# Fitting an antibody to a surface of mixed charge

How does an antibody cover a surface where charged and greasy side chains sit side by side? Burying a carboxylate costs it its water, so it usually needs a polar partner, while a nonpolar neighbour needs close packing. Our target, a DUF6455 domain-containing protein from Gemmobacter, presents both.

The target sequence: MLANPRTQAHIQLMTRMARVVGADLDHLGDAEWSVALERCCACANPGSCEDWLDDNSDGAPQPPRFCPNRKLMTAAAG

The starting antibody Fv: VH: EVKLVESGGGLVAPGGSLKLSCAASGFTFSDYPMSWVRQTPEKRLEWVAYISPSGSETYYPDTVKGRFTISRDNAKNTLYLQMSSLKSEDTAIYYCIRVAYRSSYWGQGTTLTVSS VL: DVLMTQTPLSLPVSLGDQASISCRSSQTLYYNPYFTGLEWYLQKPGQSPKLLIYRVSNRASGVPDRFSGSGSGTDFTLKISRVEAEDLGVYYCFQSLHYPATFGGGTKLEIK

Computed backbone of the complex, before any changes:
């Protein structure tokens, strides 16, 4: 996966989200991982995502409603 | 089985243009990011271009930015590299690559020679 | 650009020997369990490169367990516990954490 400053920031947010909701991204198939990252990079709400992650650093049952990977993260947590 | 077949290489004069193609089969092409990597005559490997699964994100190193354009046609399962303003240092074998989280699948390559 | 320096440039071995190849990056590679872009490739003569190790230490599918990767920060190592004839070729390290992604210059593993 090739990183640039924008991609790096979104990878960090995606990784933090997985930690907060208890999702295991190693359960994702190769294609699912790539699509999930593209969704995150296209997300219109990175600032809101960062604020939510700061507010929920102790854990949460699922991502916020605006997260484009909400369904995927919830399934990978179960 | 995953299959990537590059084509379109050849001999081009400096300043010229050439478009490479990579035909993909054996997997859901639109689910994967793709890349081009080239190997110089000195055997050095150099990343050249990246495109996201939908085609919405593309990236290039400064050495080719503005001269090369990666694109994809997901309906035709084909990856492209449009090259222009070619220089002698662009001479290389160009590999089409399916990029994934746990794997990296390379085609056999197509050769570009830029020479007067 | 991140410079990836491999040593040695040429590594002559006898079959059955242990081999060790070093890769040093000019910047600290960030390690994230899901996105660590340090990989090892083998290019056998007349073939395209093939992935051996992803994310520092994970073997790609079909890669024998005699191959192991390790390291952190700026220092990474590929080890082959018992070299076989099919292991001969050029080994490249690769980083994709820092833009632009860059390869090492290669290490040729060859028979004494």

Numbering runs sequentially along each chain. Antibody residues are labelled heavy or light, and all others are the target's. The site includes acidic Asp26, Asp30 and Glu38, basic Arg6 and Arg19, and nonpolar Met1, Leu2, Ile11 and Trp33. Every structure here is predicted, and every effect comes from a computed interface score rather than a measurement.

## Around Asp26 and Asp30

Round 1 combines heavy R102K and S103D in CDR-H3 with light R55D in CDR-L2, and is predicted to be strongly deleterious. At the start, heavy Arg102 and Ser103 engage Asp30, while light Arg55 pairs with Asp26. The variant cannot be placed reliably, but putting aspartates opposite aspartates plausibly turns attraction into repulsion. We keep the starting design.

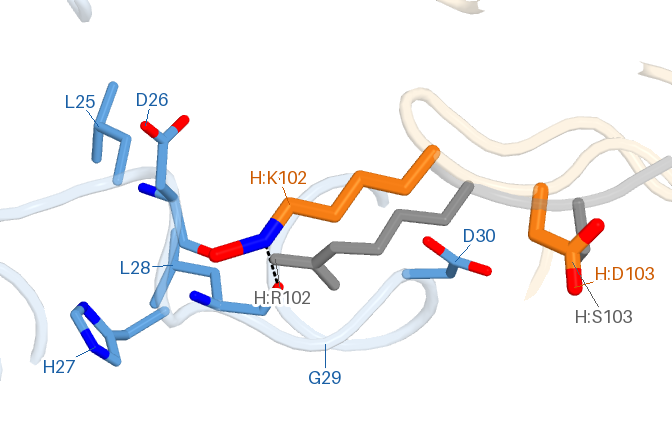
Heavy R102K and S103D beside target Asp26 and Asp30, with old side chains gray, new ones orange and target residues blue. Only one of the repeated predictions is pictured each time, with dashes for its possible hydrogen bonds; a bond that most other predictions lack is treated as absent in the text.

Round 2 pairs heavy R102K with light P33E in CDR-L1, and is predicted to be neutral. The lysine keeps the hydrogen bonds to the backbone of Asp26 and Leu28 but loses the Asp30 salt bridge. The glutamate, like the proline before it, finds no lasting partner in this model. Neither replacement is kept.

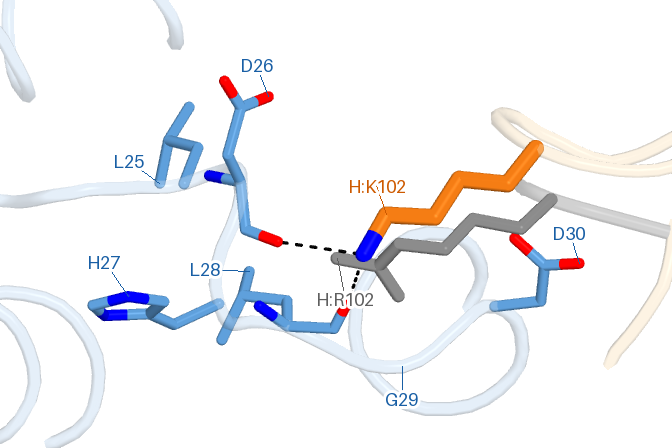
Heavy R102K beside target Asp26, Leu28 and Asp30.

In round 3, heavy Y101F and S103K, both in CDR-H3, are together expected to hurt. Phenylalanine lacks the hydroxyl that heavy Tyr101 offers Asp26, and lysine is much longer than the serine that bonds to Asp30. The modelled pose is too uncertain to show which matters, and the starting design stands.

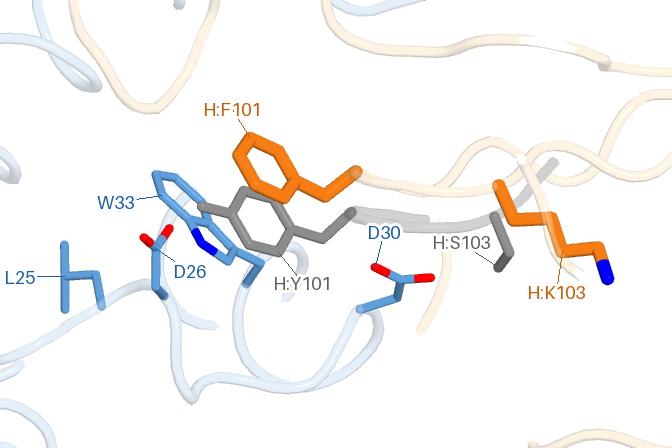
Heavy Y101F and S103K near target Asp26, Asp30 and Trp33.

Round 4 brings heavy P53L in CDR-H2, heavy Y101I, and light Y31L in CDR-L1, and is superior by the score. Heavy Leu53 rests against Ser34 and Glu38 as the proline did. Heavy Ile101 gives up the Asp26 hydrogen bond but stays against Trp33. Light Leu31 reaches Ile11 and Gln12, where tyrosine had no steady contact. That added packing may help, though no replacement is tested alone. All three enter the best design so far.

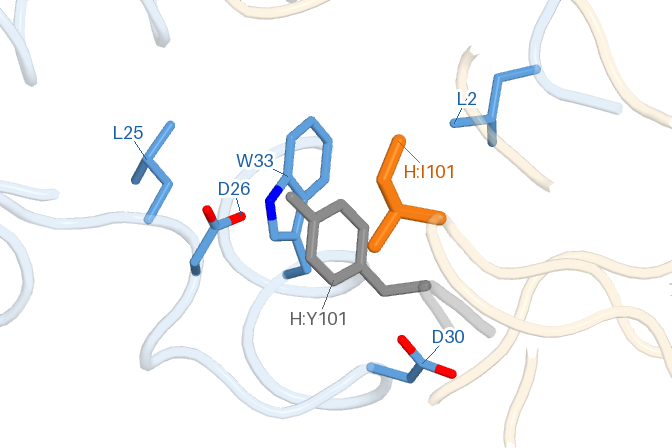
Heavy Y101I near target Asp26 and Trp33.

Round 5, light Y34D in CDR-L1 with light Y99R in CDR-L3, is expected to give a weaker binder. Light Tyr34 lies against Thr15, Leu25 and Trp33 and hydrogen-bonds to Asp26 and Trp33. Aspartate trades all this for a salt bridge to Arg19. Light Arg99 retains the packing against Asn4 and Pro5, so the lost ring at light position 34 is the likelier cause. We drop both.

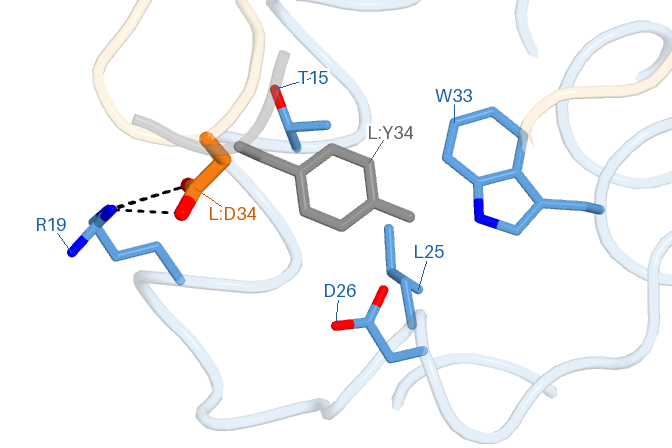
Light Y34D among target Thr15, Arg19, Leu25 and Trp33.

Round 6 tests heavy S103T alone, and it is predicted to be deleterious. Threonine still hydrogen-bonds to Asp30, but the backbone of neighbouring heavy Arg102 no longer does. Perhaps the extra methyl group crowds the loop, although the contacts offer only a thin explanation. Serine stays.

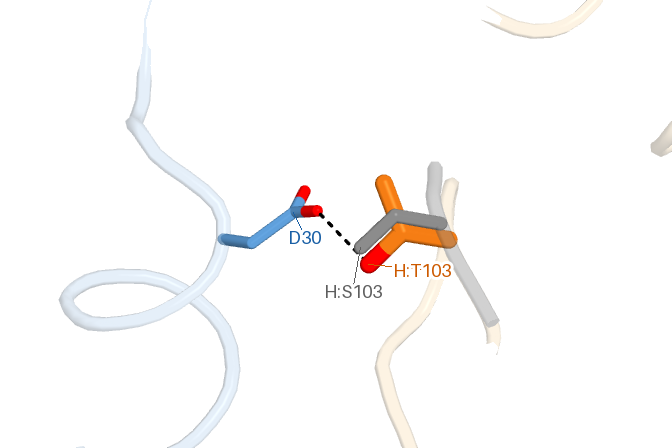
Heavy S103T beside target Asp30.

## The target's amino terminus and its neighbours

Round 7 combines heavy S35R in CDR-H1 with light S96T and Y99W in CDR-L3, and is inferior by the score. Heavy Arg35 only grazes Met1 and Leu2, so it may bring an unpaired charge into nonpolar surroundings. Light Thr96 adds a hydrogen bond to the Leu2 backbone and light Trp99 adds packing against Ala3, but light Phe94 loses touch with Met1. None is carried forward.

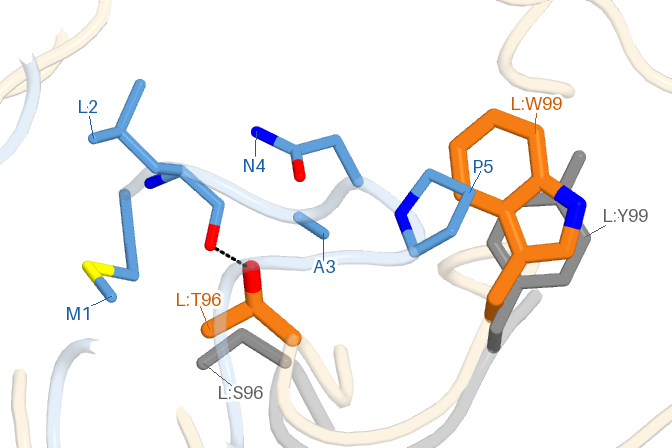
Light Y99W and S96T along target Met1 through Pro5.

In round 8, light F35W in CDR-L1 is predicted to be neutral. The larger ring keeps the contact with Ile11 and also reaches Trp33. Touching more of the target brings no clear advantage here, and we retain phenylalanine.

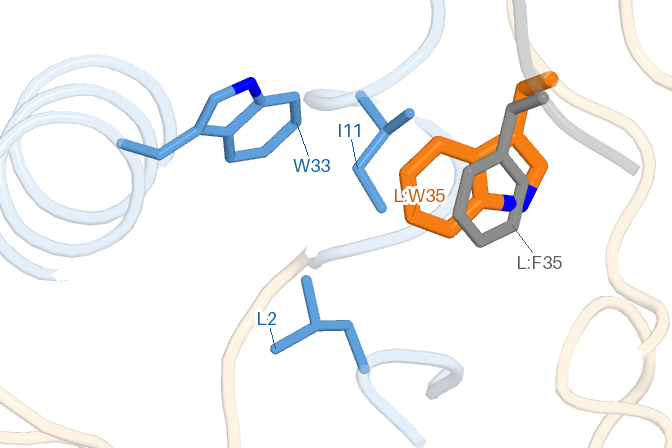
Light F35W near target Leu2, Ile11 and Trp33.

Round 9 makes heavy A100Q in CDR-H3, which is expected to hurt badly. Alanine sits against Asp30. Glutamine loses that contact, and its backbone bonds to the backbone of Met1 instead. Heavy Tyr32 also lets go of Asp30, and heavy Val99 of Met1. The likely reading is that a long side chain does not fit and forces its neighbours to shift. Alanine stays.

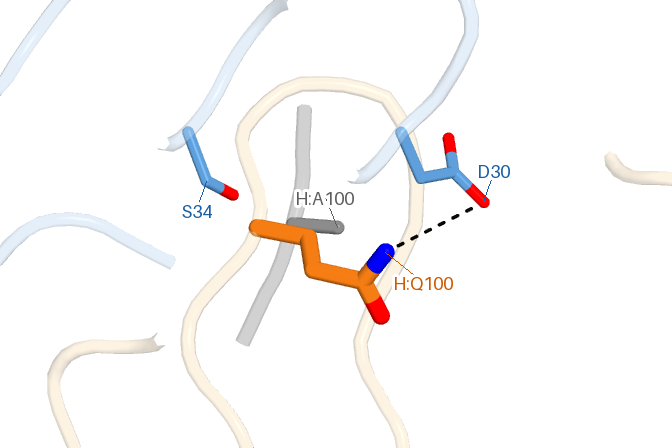
Heavy A100Q near target Asp30 and Ser34.

## The face opposite CDR-L1

Round 10 tries light P33E by itself, and it is predicted to be beneficial. Where proline had no stable contact, glutamate forms a salt bridge with Arg19, which probably explains the gain. That bridge was absent in round 2, where the background differed and heavy R102K came along. Light Glu33 joins the best design so far.

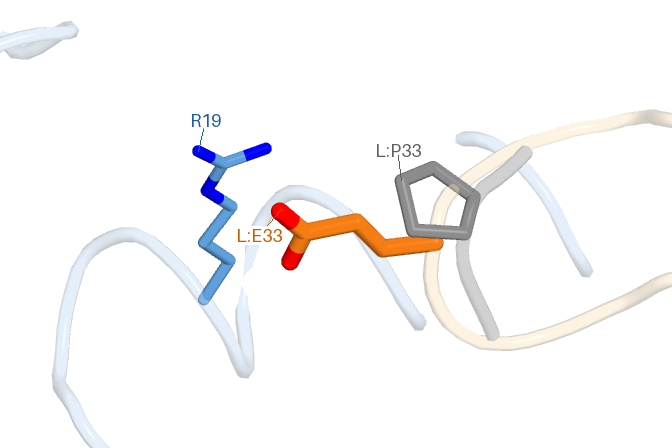
Light P33E beside target Arg19.

Round 11 puts heavy S54H in CDR-H2 together with light Y34I and F35T, and the expected result is a weaker binder. Heavy His54 loses serine's hydrogen bond to Glu38. Light Ile34 touches Gln12 in place of tyrosine's broad network, and light Thr35 loses phenylalanine's packing against Leu2 and Ile11. Any of these losses could contribute, and we discard the set.

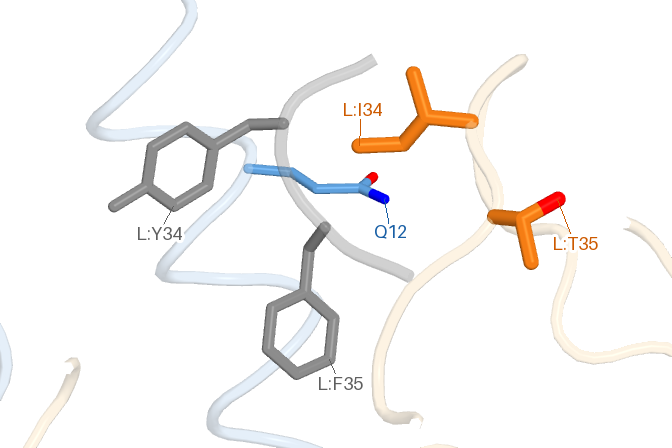
Light Y34I and F35T near target Gln12, with the old binder laid onto the new pose.

## From Asp26 to Glu38, and neighbouring Met1

In round 12, heavy L53I and I101R come out about level by the score. Heavy Ile53 covers Ser34, Val35 and Glu38 much as leucine does. Heavy Arg101 stays against Trp33 and gains a salt bridge to Asp26, but heavy Arg102 loses its bridge to Asp30 and light Tyr34 its bond to Asp26. Gains and losses may cancel, and neither replacement is adopted.

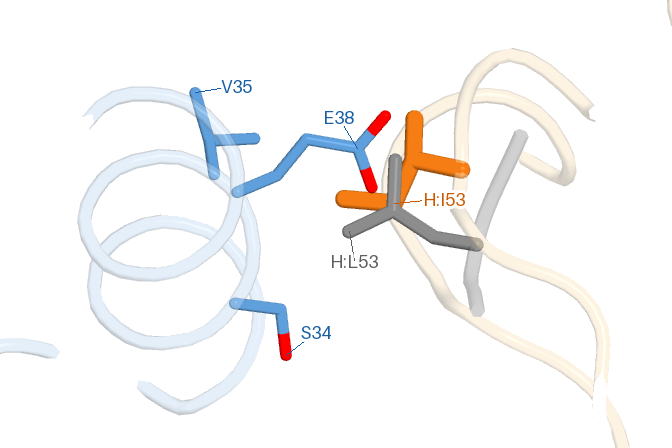
Heavy L53I beside target Ser34, Val35 and Glu38.

Round 13, heavy I101Y with heavy R102K, is predicted to be deleterious. Tyrosine recovers its hydrogen bond to Asp26, while light Tyr34 loses its own. Lysine makes backbone-mediated hydrogen bonds but lacks arginine's salt bridges to Asp26 and Asp30. Since heavy R102K was part of a neutral pair in round 2, we cannot blame it alone. Both are set aside.

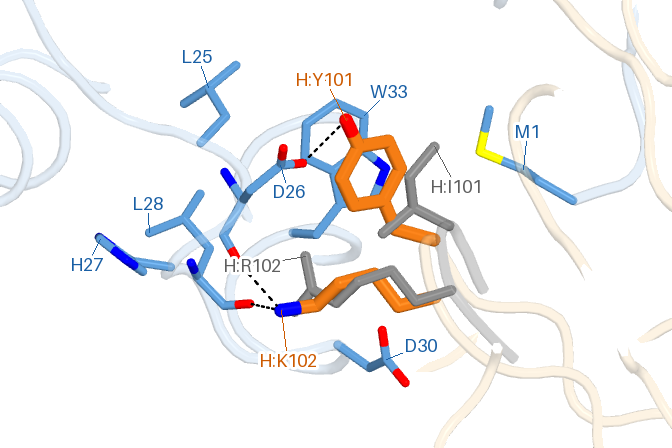
Heavy R102K and I101Y near target Asp26, Asp30 and Trp33.

Round 14 pairs heavy S35L with light F94E in CDR-L3, and is expected to make little difference. Leucine settles against Met1, which serine only brushed, and glutamate keeps phenylalanine's contact with that methionine. Better packing might offset the cost of placing a charge there, but the pair cannot tell us. The best design so far is unchanged.

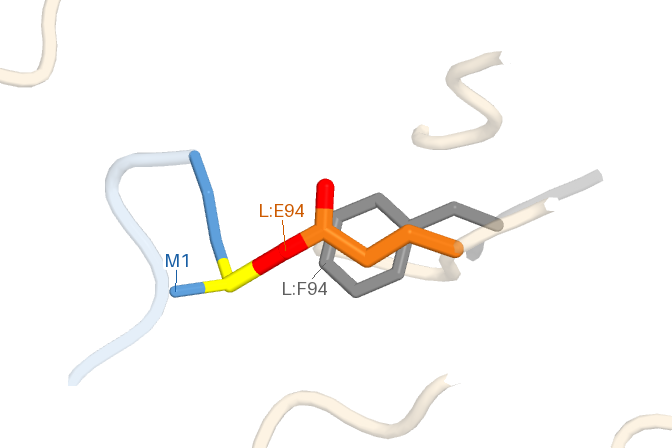
Light F94E beside target Met1.

Round 15 combines heavy P33Y in CDR-H1 with light T36I in CDR-L1, and is expected to give a stronger binder. Proline hardly reached Ser34, whereas tyrosine spans Met1, Ser34 and Leu37. Heavy Trp47 and Tyr50 gain contacts with Leu2, although heavy Arg102 loses its bridge to Asp26. Light position 36 has no steady target contact before or after, so the new ring is the likelier contributor, though it is not isolated. We keep both.

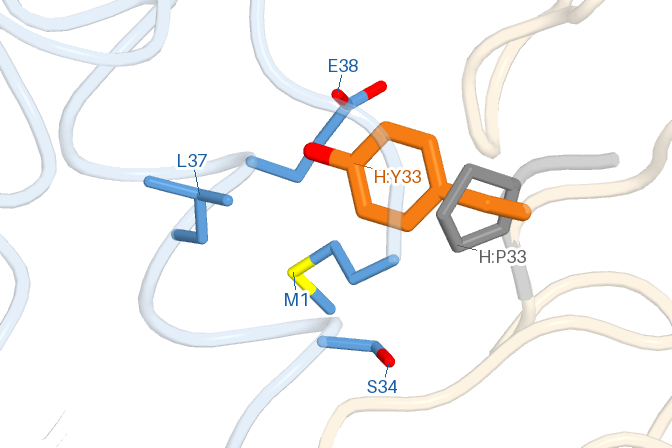
Heavy P33Y among target Met1, Ser34 and Leu37.

## The whole interface

The overall best design carries heavy P33Y, P53L and Y101I with light Y31L, P33E and T36I. It is far superior to the start by the score, and its interface is predicted with confidence.

Its sequence: VH: EVKLVESGGGLVAPGGSLKLSCAASGFTFSDYYMSWVRQTPEKRLEWVAYISLSGSETYYPDTVKGRFTISRDNAKNTLYLQMSSLKSEDTAIYYCIRVAIRSSYWGQGTTLTVSS VL: DVLMTQTPLSLPVSLGDQASISCRSSQTLYLNEYFIGLEWYLQKPGQSPKLLIYRVSNRASGVPDRFSGSGSGTDFTLKISRVEAEDLGVYYCFQSLHYPATFGGGTKLEIK

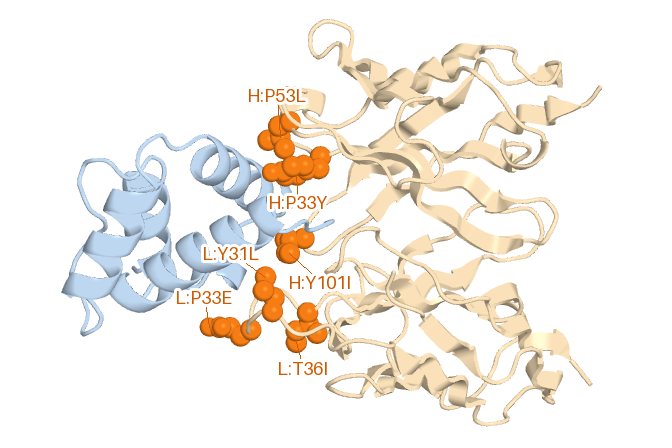
The final complex, with the target pale blue, the binder pale orange and side chains that differ from the start as orange spheres.

So what does this target want? At its charged residues, the predictions favor complementary partners: heavy Arg102 and Ser103 for Asp30, light Arg55 for Asp26, heavy Ser54 for Glu38, heavy Glu57 for Arg6 and light Glu33 for Arg19.

Between the charges, they favor packing. That means aromatic rings at heavy position 33 and light positions 34 and 35, aliphatic side chains at heavy 53 and light 31, and a residue at heavy 101 that can lie against Trp33. Most of these preferences are inferred from replacements made in groups.

The clearest cautions come from single replacements: the predictions favor keeping heavy Ala100 and Ser103 small beside Asp30. They also favor avoiding acids opposite the target's aspartates, and keeping a broadly engaged ring such as light Tyr34 over trading it for a salt bridge.